The target was a Streptococcus protein annotated as cingulin, possibly just one domain of it: MIKDKNQEERERLHKQIIQLENQEEDLLVLKRRYEEKVMDFRTDIWTMNAQIENLIDPVSETSSTNRKIWEENQALQQTIDSYVEQELDNVSKQTRKVQQKLDENREKLTKERNSLPWE

The starting design was a minibinder of 73 residues: PREYYRRAIRFLSLMKRYVRASDPDSPEGREFLRKADERIEYLRRNEPTGDDDEAVIAVLAAMRLVRDYLRRR

The two are predicted to dock like this:
């Protein structure tokens, strides 16, 4: 039972490469979960704003009251949309930075493994 | 008018849940959670006695608190 010294090192490098690939998969899962949370938040706020607008009784409410609620709903919707856009962009940028580092490390380990003799 | 108070409380509670999950430890997140709790307590104490004008002001104040947090974050 004789093992090639380079075979043990290739196996170790292979395991490290697999770990980096698993880390990227985990990163993408976390990204998707966060994006879904941000989009669900926007939807929940839009739903609540619609429910608040439905409280306006045209018969019993003054035009001043309706205008204040409508104006604040519009301002809030614009703020939410801008916030969501910024968060999705920030997550995308941060994910790309981490992906680049994982790809660089994986390429380095792949080159090390491929440079080992096949004896 | 009572329904306005209830919707404002639900709105703030939704936002608290979001902040707890996403930004609980920042100064802005902690301040929002504190202010939201104070606002919810006020709304609960005043729901039975509020008039229509006070209900509108309460809803507007809740919306502005959330908007201010999102702009500062």
């Amino acid at each position: 039972m004789i093992k090639d010294k380079n075979q043990e090192e290739r196996e170790r490098l292979h395991k490290q490469i697999i770990q980096l690939e698993n880390q990227e998969e985990d990163l993408l899962v976390l990204k998707r979960r966060y994006e879904e949370k941000v989009m669900d938040f926007r939807t929940d706020i839009w739903t609540m704003n619609a429910q608040i607008e439905n409280l306006i009784d045209p018969v019993s409410e003054t035009s001043s009251t309706n205008r204040k609620i409508w104006e604040e709903n519009q301002a809030l919707q614009q703020t939410i949309d801008s916030y969501v856009e910024q968060e999705l962009d920030n997550v995308s940028k941060q994910t790309r930075k981490v992906q680049q580092k994982l790809d660089e490390n994986r390429e380095k380990l792949t080159k090390e493994r491929n440079s080992l003799p096949w004896e | 008018p009572r329904e306005y108070y209830r919707r404002a409380i639900r709105f703030l509670s939704l936002m608290k849940r979001y902040v707890r999950a996403s930004d609980p430890d920042s100064p802005e997140g902690r301040e929002f959670l504190r202010k939201a709790d104070e606002r919810i307590e006020y709304l609960r104490r005043n729901e039975p006695t509020g008039d229509d004008d006070e209900a509108v002001i309460a809803v507007l104040a809740a919306m502005r608190l959330v908007r201010d947090y999102l702009r500062r974050r």

The site was a largely helical surface, with hydrophobic target residues such as F41, I45, M48, I52, I69 and L76 flanked by charged ones such as K37, D44, E72 and E87. Binder helix 1 lay mainly along target K37 to L55, and helix 3 along target T65 to Y83. All structures and effects described here came from computation, not experiment. Every swap refers to the binder.

## Round 1: positions 7 and 21

In silico, the predicted affinity of the R7F, A21E variant improved greatly over the starting design. In helix 1, R7 had hydrogen-bonded to target Q51 and lain against L55, whereas F7 rested on target M48 and I52. E21 simply kept alanine's backbone hydrogen bond to target K37. An aromatic ring covering a hydrophobic patch was the likelier source of the gain, though neither swap was tested alone. Both were carried forward.

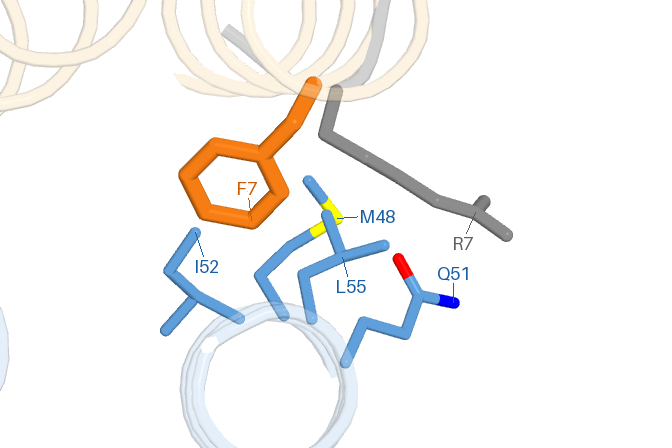
R7F beside target M48, Q51, I52 and L55, with the old side chain gray, the new one orange and target residues blue. The close-ups each come from a single predicted structure, whose polar contacts are dashed; only those that persist from model to model count as bonds in the text.

## Round 2: positions 10 and 21

The R10F, E21K variant was predicted to bind far worse than the best design so far. F10 leaned on target M48, which R10 had only grazed, but K21 lost the backbone hydrogen bond to target K37. Binder L14 and Y18 also lost touch with target F41 and K37, respectively. Repulsion between the lysines may have loosened that end of helix 1. Neither swap was kept.

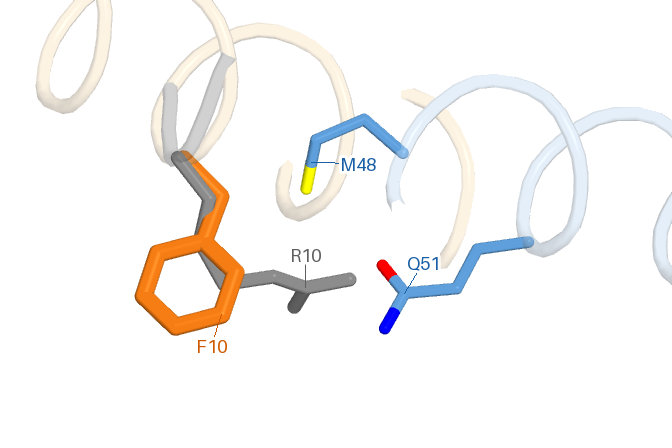
R10F with target M48 and Q51.

## Round 3: positions 56 and 70

Carrying V56M and L70Q, the binder was predicted to bind far worse and could no longer be placed reliably on the target. At opposite ends of helix 3, V56 had touched target T65 and I69, and L70 had nestled among target F41, T79, I80 and Y83. A polar amide plausibly suited that hydrophobic cluster poorly, but without a dependable structure this remained a guess. Both were dropped.

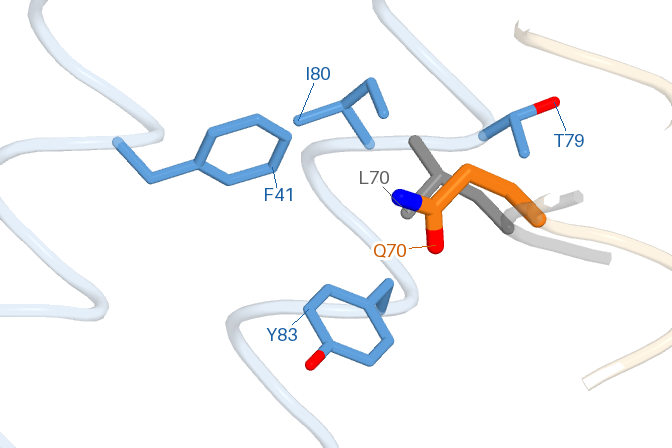
L70Q with target F41, T79, I80 and Y83.

## Round 4: positions 14 and 18

Set against the best design so far, the L14I, Y18L variant showed far inferior modelled binding. I14 stayed on target F41 and D44 while trading I45 for M48. L18 still touched target F41 and Y83, but gave up tyrosine's contact with K37 and its hydrogen bond to Y83, which leucine's side chain cannot make. Helix 3 also slipped off target I52. The pair was discarded.

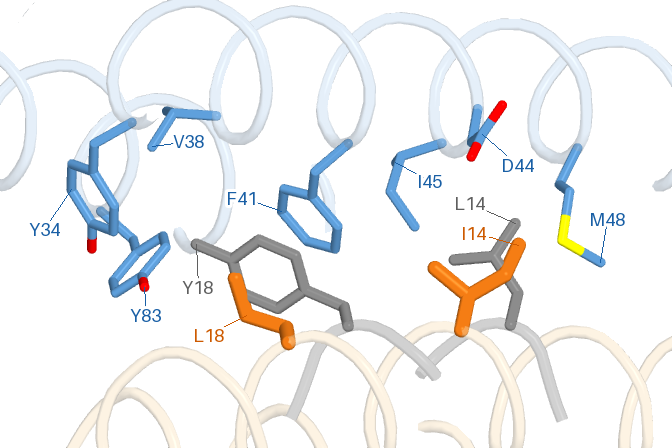
L14I and Y18L with target residues including F41, D44, I45, M48 and Y83.

## Round 5: positions 18, 53 and 56

Together, Y18H, D53E and V56K were predicted to enhance affinity. H18, a smaller ring that can still hydrogen-bond, remained against target F41 and bonded to Y83. In helix 3, D53 had lacked a steady partner, while the longer E53 hydrogen-bonded to target T65. K56 preserved valine's contacts with target T65 and I69 and added a hydrogen bond to N66. Long side chains with polar tips seemed to suit this edge of the site, though the credit could not be divided. All three were carried forward.

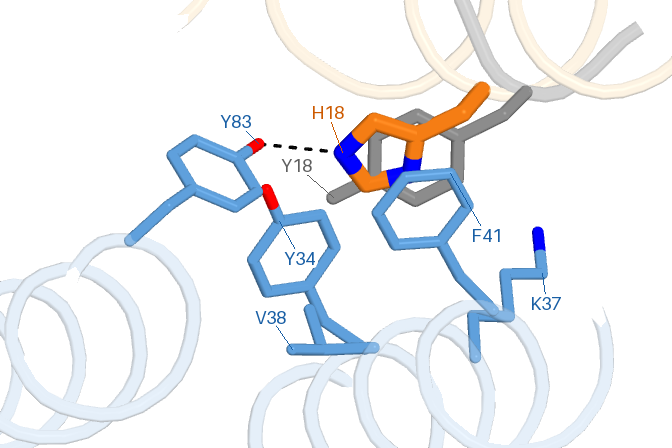
Y18H with target Y34, K37, V38, F41 and Y83.

## Round 6: positions 18 and 71

In silico, the predicted affinity of the H18N, R71Y variant declined sharply. N18 kept histidine's contacts, including the hydrogen bond to target Y83, and Y71 brushed target T79 as lightly as arginine had. Elsewhere, binder S22 left target Y34 and L70 left target I80. These changes hardly explained so large a drop, although the ring at 18 may have mattered. Both swaps were set aside.

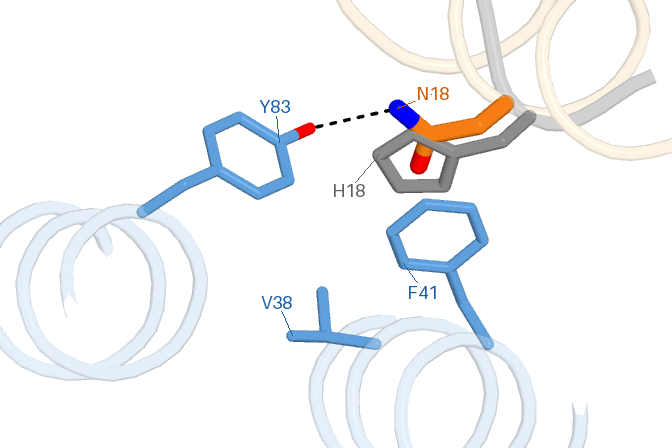
H18N with target V38, F41 and Y83.

## Round 7: positions 15 and 18

The M15F, H18S variant was expected to bind far worse. M15 and H18 had both rested on target F41, but the binder now docked differently, with F15 and S18 against target I69. Enlarging one side chain while shrinking its neighbor may have spoiled the fit around F41. Neither was kept.

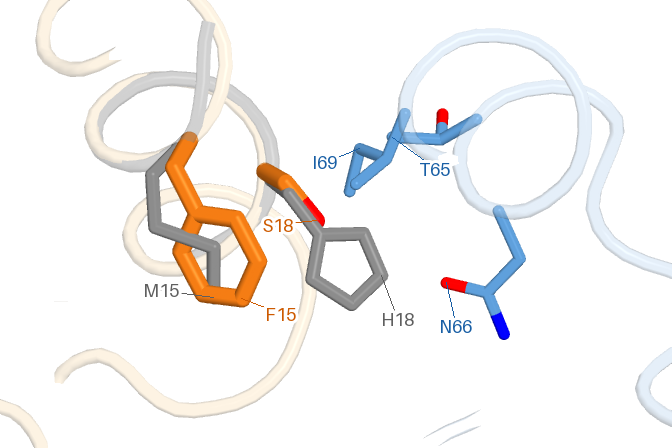
H18S and M15F with target T65, N66 and I69, the old binder laid onto the new pose.

## Round 8: positions 7, 14 and 64

Carrying F7I, L14H and R64K, the binder was expected to bind worse than the best design so far. I7 held target I52 but exchanged M48 for Q51 and L55. H14 gained a hydrogen bond to target D44 and touched M48, yet left I45. K64 stayed beside target E72 without arginine's salt bridge. The new hydrogen bond apparently did not offset these losses, and all three were dropped.

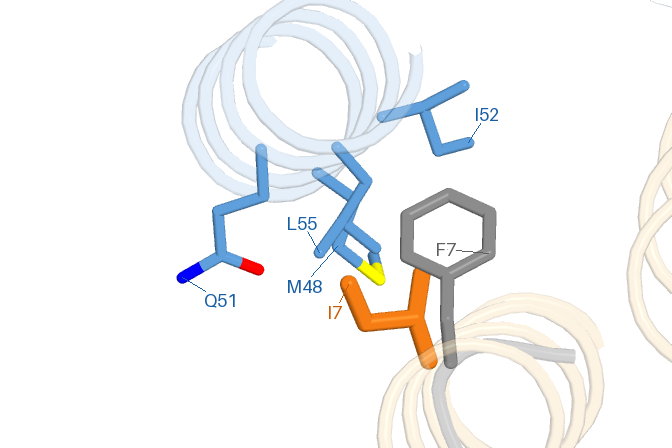
F7I with target M48, Q51, I52 and L55.

## Round 9: positions 4, 10 and 14

The modelled binding of the Y4I, R10W, L14K variant was inferior to that of the best design so far. I4 still touched target L55 but lost tyrosine's hydrogen bond to its backbone, along with the contact to I52. W10 spread over target M48 and Q51, while K14 abandoned target D44 and I45 for M48. Binder R17 also lost its salt bridge to D44. As in round 8, a polar residue at 14 accompanied the loss of I45, suggesting a need for hydrophobic bulk there. None was kept.

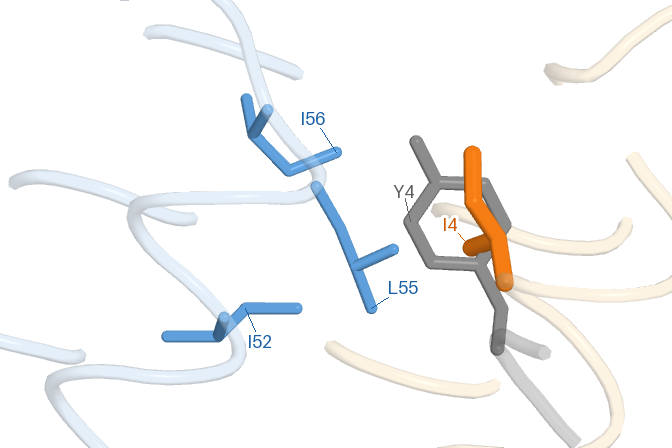
Y4I with target I52, L55 and I56.

## Round 10: positions 15 and 64

M15R with R64M was predicted to reduce affinity greatly. R15 still lay against target F41, but brought a charge to a hydrophobic contact. M64 still touched target E72, but could not form the salt bridge. Either change could have been costly, and both were discarded.

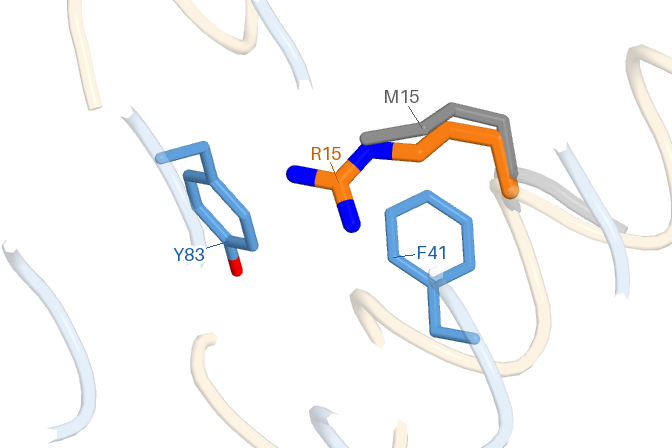
M15R with target F41 and Y83.

## Round 11: positions 21, 60 and 73

In silico, the predicted affinity of the E21D, L60F, R73M variant was on par with the best design so far. D21 formed a salt bridge with target K37, which E21 by then only skimmed. At the binder's tail, M73 stayed on target Y83 but lost the salt bridge to E87. F60 met the same target K68, I69 and E72 as leucine. The gain and loss may have cancelled, and the swaps were not adopted.

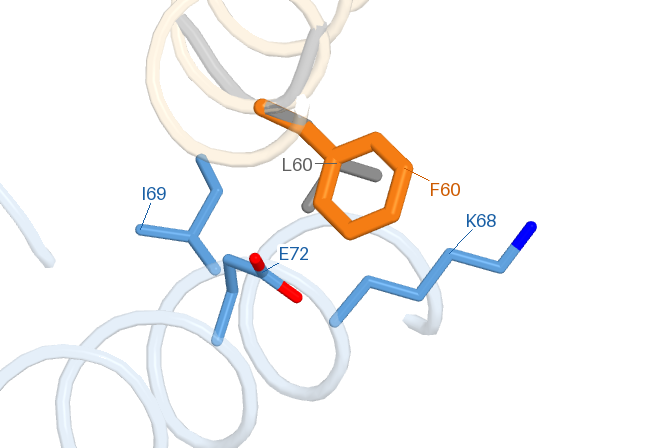
L60F with target K68, I69 and E72.

## Round 12: positions 11 and 14

The F11L, L14I variant was predicted to bind better than the best design so far. F11 had pressed on target I45, M48 and L76, whereas L11 only skimmed I45 and M48. I14, however, added target F41 and M48 to leucine's D44 and I45, and binder M63 reached target I69. Less bulk at 11 may have let the branched isoleucine settle closer. L14I had also appeared in round 4, so its value seemed to depend on its neighbors, or had been masked there by Y18L. Both swaps were carried forward.

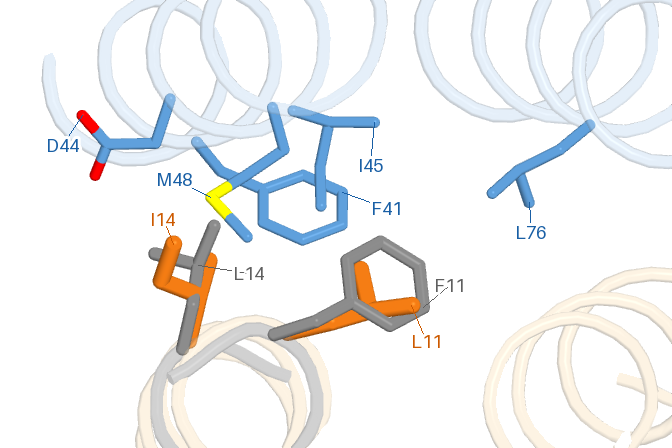
L14I and F11L with target F41, D44, I45, M48 and L76.

## Round 13: positions 21 and 59

Carrying E21L and V59L, the binder was predicted to bind like the best design so far. L21 sat more firmly on target Y34 and K37 than glutamate had, while L59 kept target I52 but lost I69. Contacts seemed to be redistributed with no net benefit, and neither swap was kept.

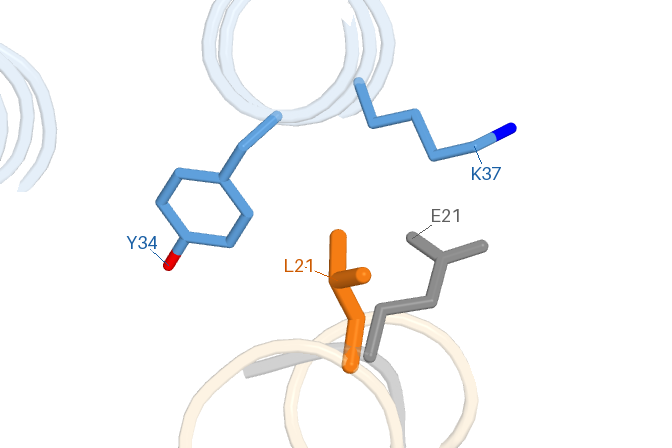
E21L with target Y34 and K37.

## Round 14: positions 11 and 70

Set against the best design so far, the L11N, L70F variant showed inferior computed binding. N11 was as loosely engaged as leucine, and F70 met the same target T79, I80 and Y83. However, binder I14 lost target I45, and binder R67 lost target A75 and L76. The larger ring may have displaced R67, or the amide may have sat poorly near I45 and M48. Both were dropped.

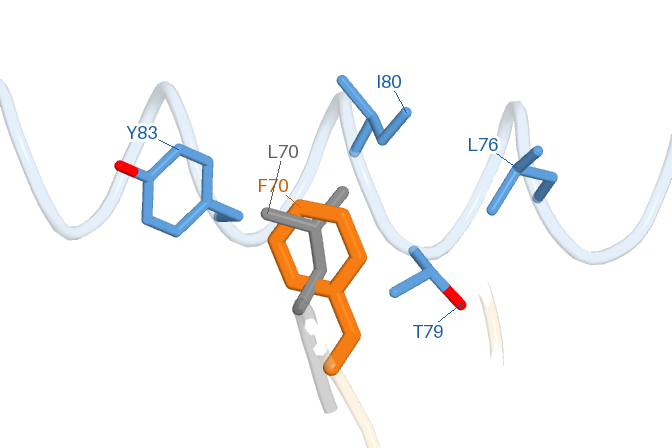
L70F with target L76, T79, I80 and Y83.

## Round 15: positions 1 and 71

P1D with R71E was predicted to preserve affinity. Position 1 had no steady target contact before or after. E71 hydrogen-bonded to target T79, which arginine had only brushed, but binder R73 let go of target Y83 and E87. The tail appeared to trade one attachment for another, and the swaps were not adopted.

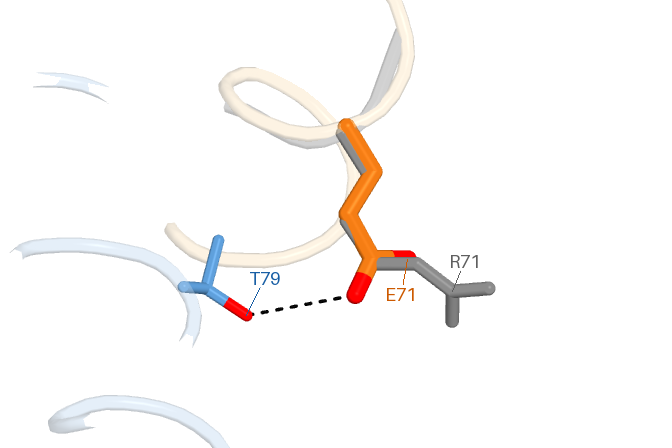
R71E with target T79.

## Round 16: positions 39, 59 and 71

In silico, the predicted affinity of the R39Q, V59L, R71E variant matched the best design so far. Position 39, in helix 2, stayed clear of the target. E71 again hydrogen-bonded to target T79, while L59 sat more loosely on target I52 and I69 than valine. As in round 13, a longer side chain at 59 did not mean closer packing. None was carried forward.

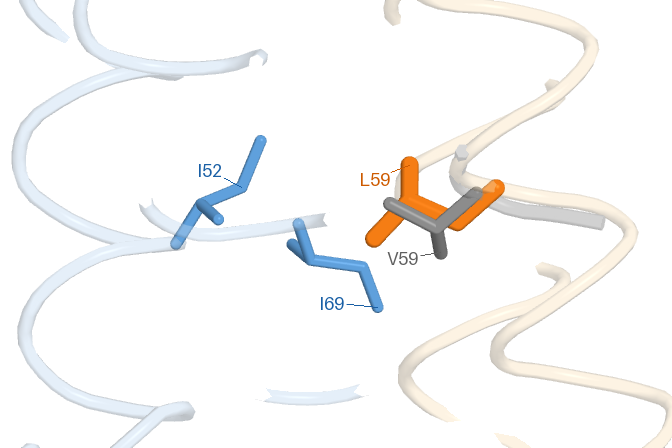
V59L with target I52 and I69.

## Round 17: positions 11 and 67

The L11E, R67Y variant was predicted to bind far worse, and no trustworthy complex emerged. R67 had formed a salt bridge with target E72 while lying along A75, L76 and T79, a double role that tyrosine cannot fill. E11 would also have put a charge near hydrophobic target I45 and M48. Either could explain the result, and both were discarded.

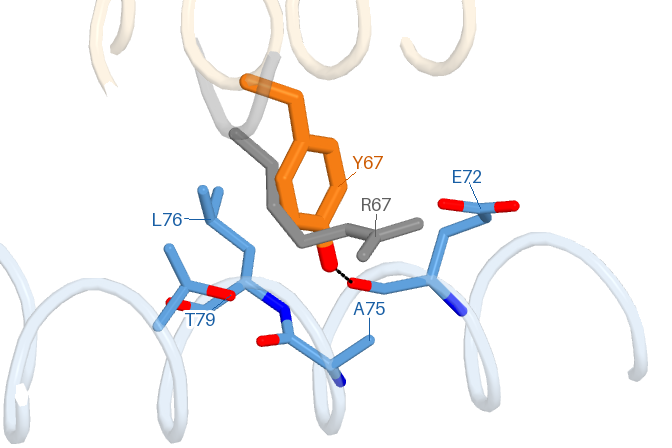
R67Y with target E72, A75, L76 and T79.

## Round 18: positions 18 and 59

Carrying H18F and V59W, the binder was expected to bind far worse. F18 added target V38 to its contacts but lost the hydrogen bond to Y83. W59 reached target M48 as well as I52 and I69, while binder I14 lost target I45 and M48, and binder M63 lost target I52. The bulky tryptophan may have crowded out its neighbors. Neither swap was kept.

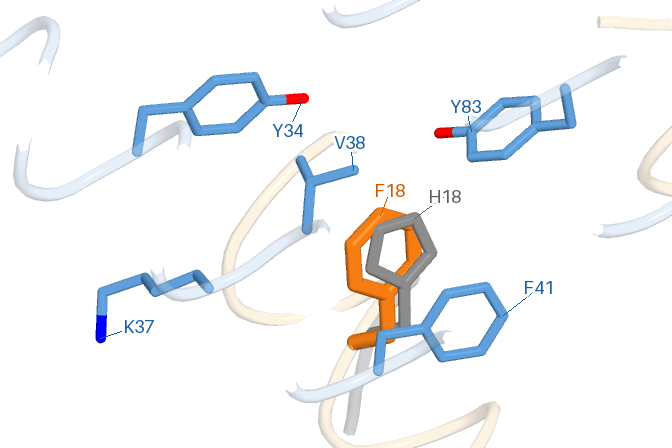
H18F with target Y34, K37, V38, F41 and Y83.

## The best design

The best design overall came from round 12 and carried R7F, F11L, L14I, Y18H, A21E, D53E and V56K. It was predicted to bind far better than the start, with a confidently modelled interface.

Its sequence was: PREYYRFAIRLLSIMKRHVRESDPDSPEGREFLRKADERIEYLRRNEPTGDDEEAKIAVLAAMRLVRDYLRRR

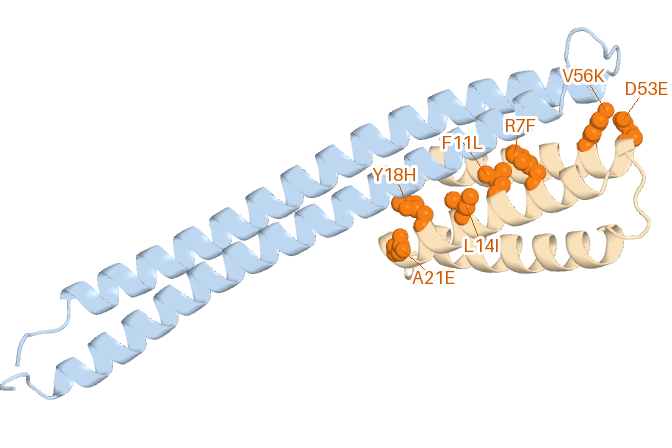
The final complex, with the target pale blue, the binder pale orange and side chains that differ from the start as orange spheres.

## What this target wants

Because swaps came in groups, the preferences at single positions were inferences. Along helix 1, the predictions favored hydrophobic cover for target F41, I45, M48 and I52, supplied by binder F7, I14 and M15, with a modest leucine at 11. They also favored rings able to hydrogen-bond at either end: Y4 to the backbone of target L55, and histidine or tyrosine at 18 to target Y83.

Along helix 3, they favored aliphatic side chains at 59 and 70, with M63 between them, and arginines at 64 and 67 facing target E72. Long polar side chains suited the edge, where binder E53 reached target T65 and K56 reached target N66 and, in the final model, E61.

The predictions argued against polar or charged residues at binder 11, 14, 15 and 70, lysine at 21 beside target K37, tryptophan at 59, and giving up the ring or hydrogen bond at 18. Extra contacts at a swapped position often brought no predicted gain when neighboring residues lost theirs.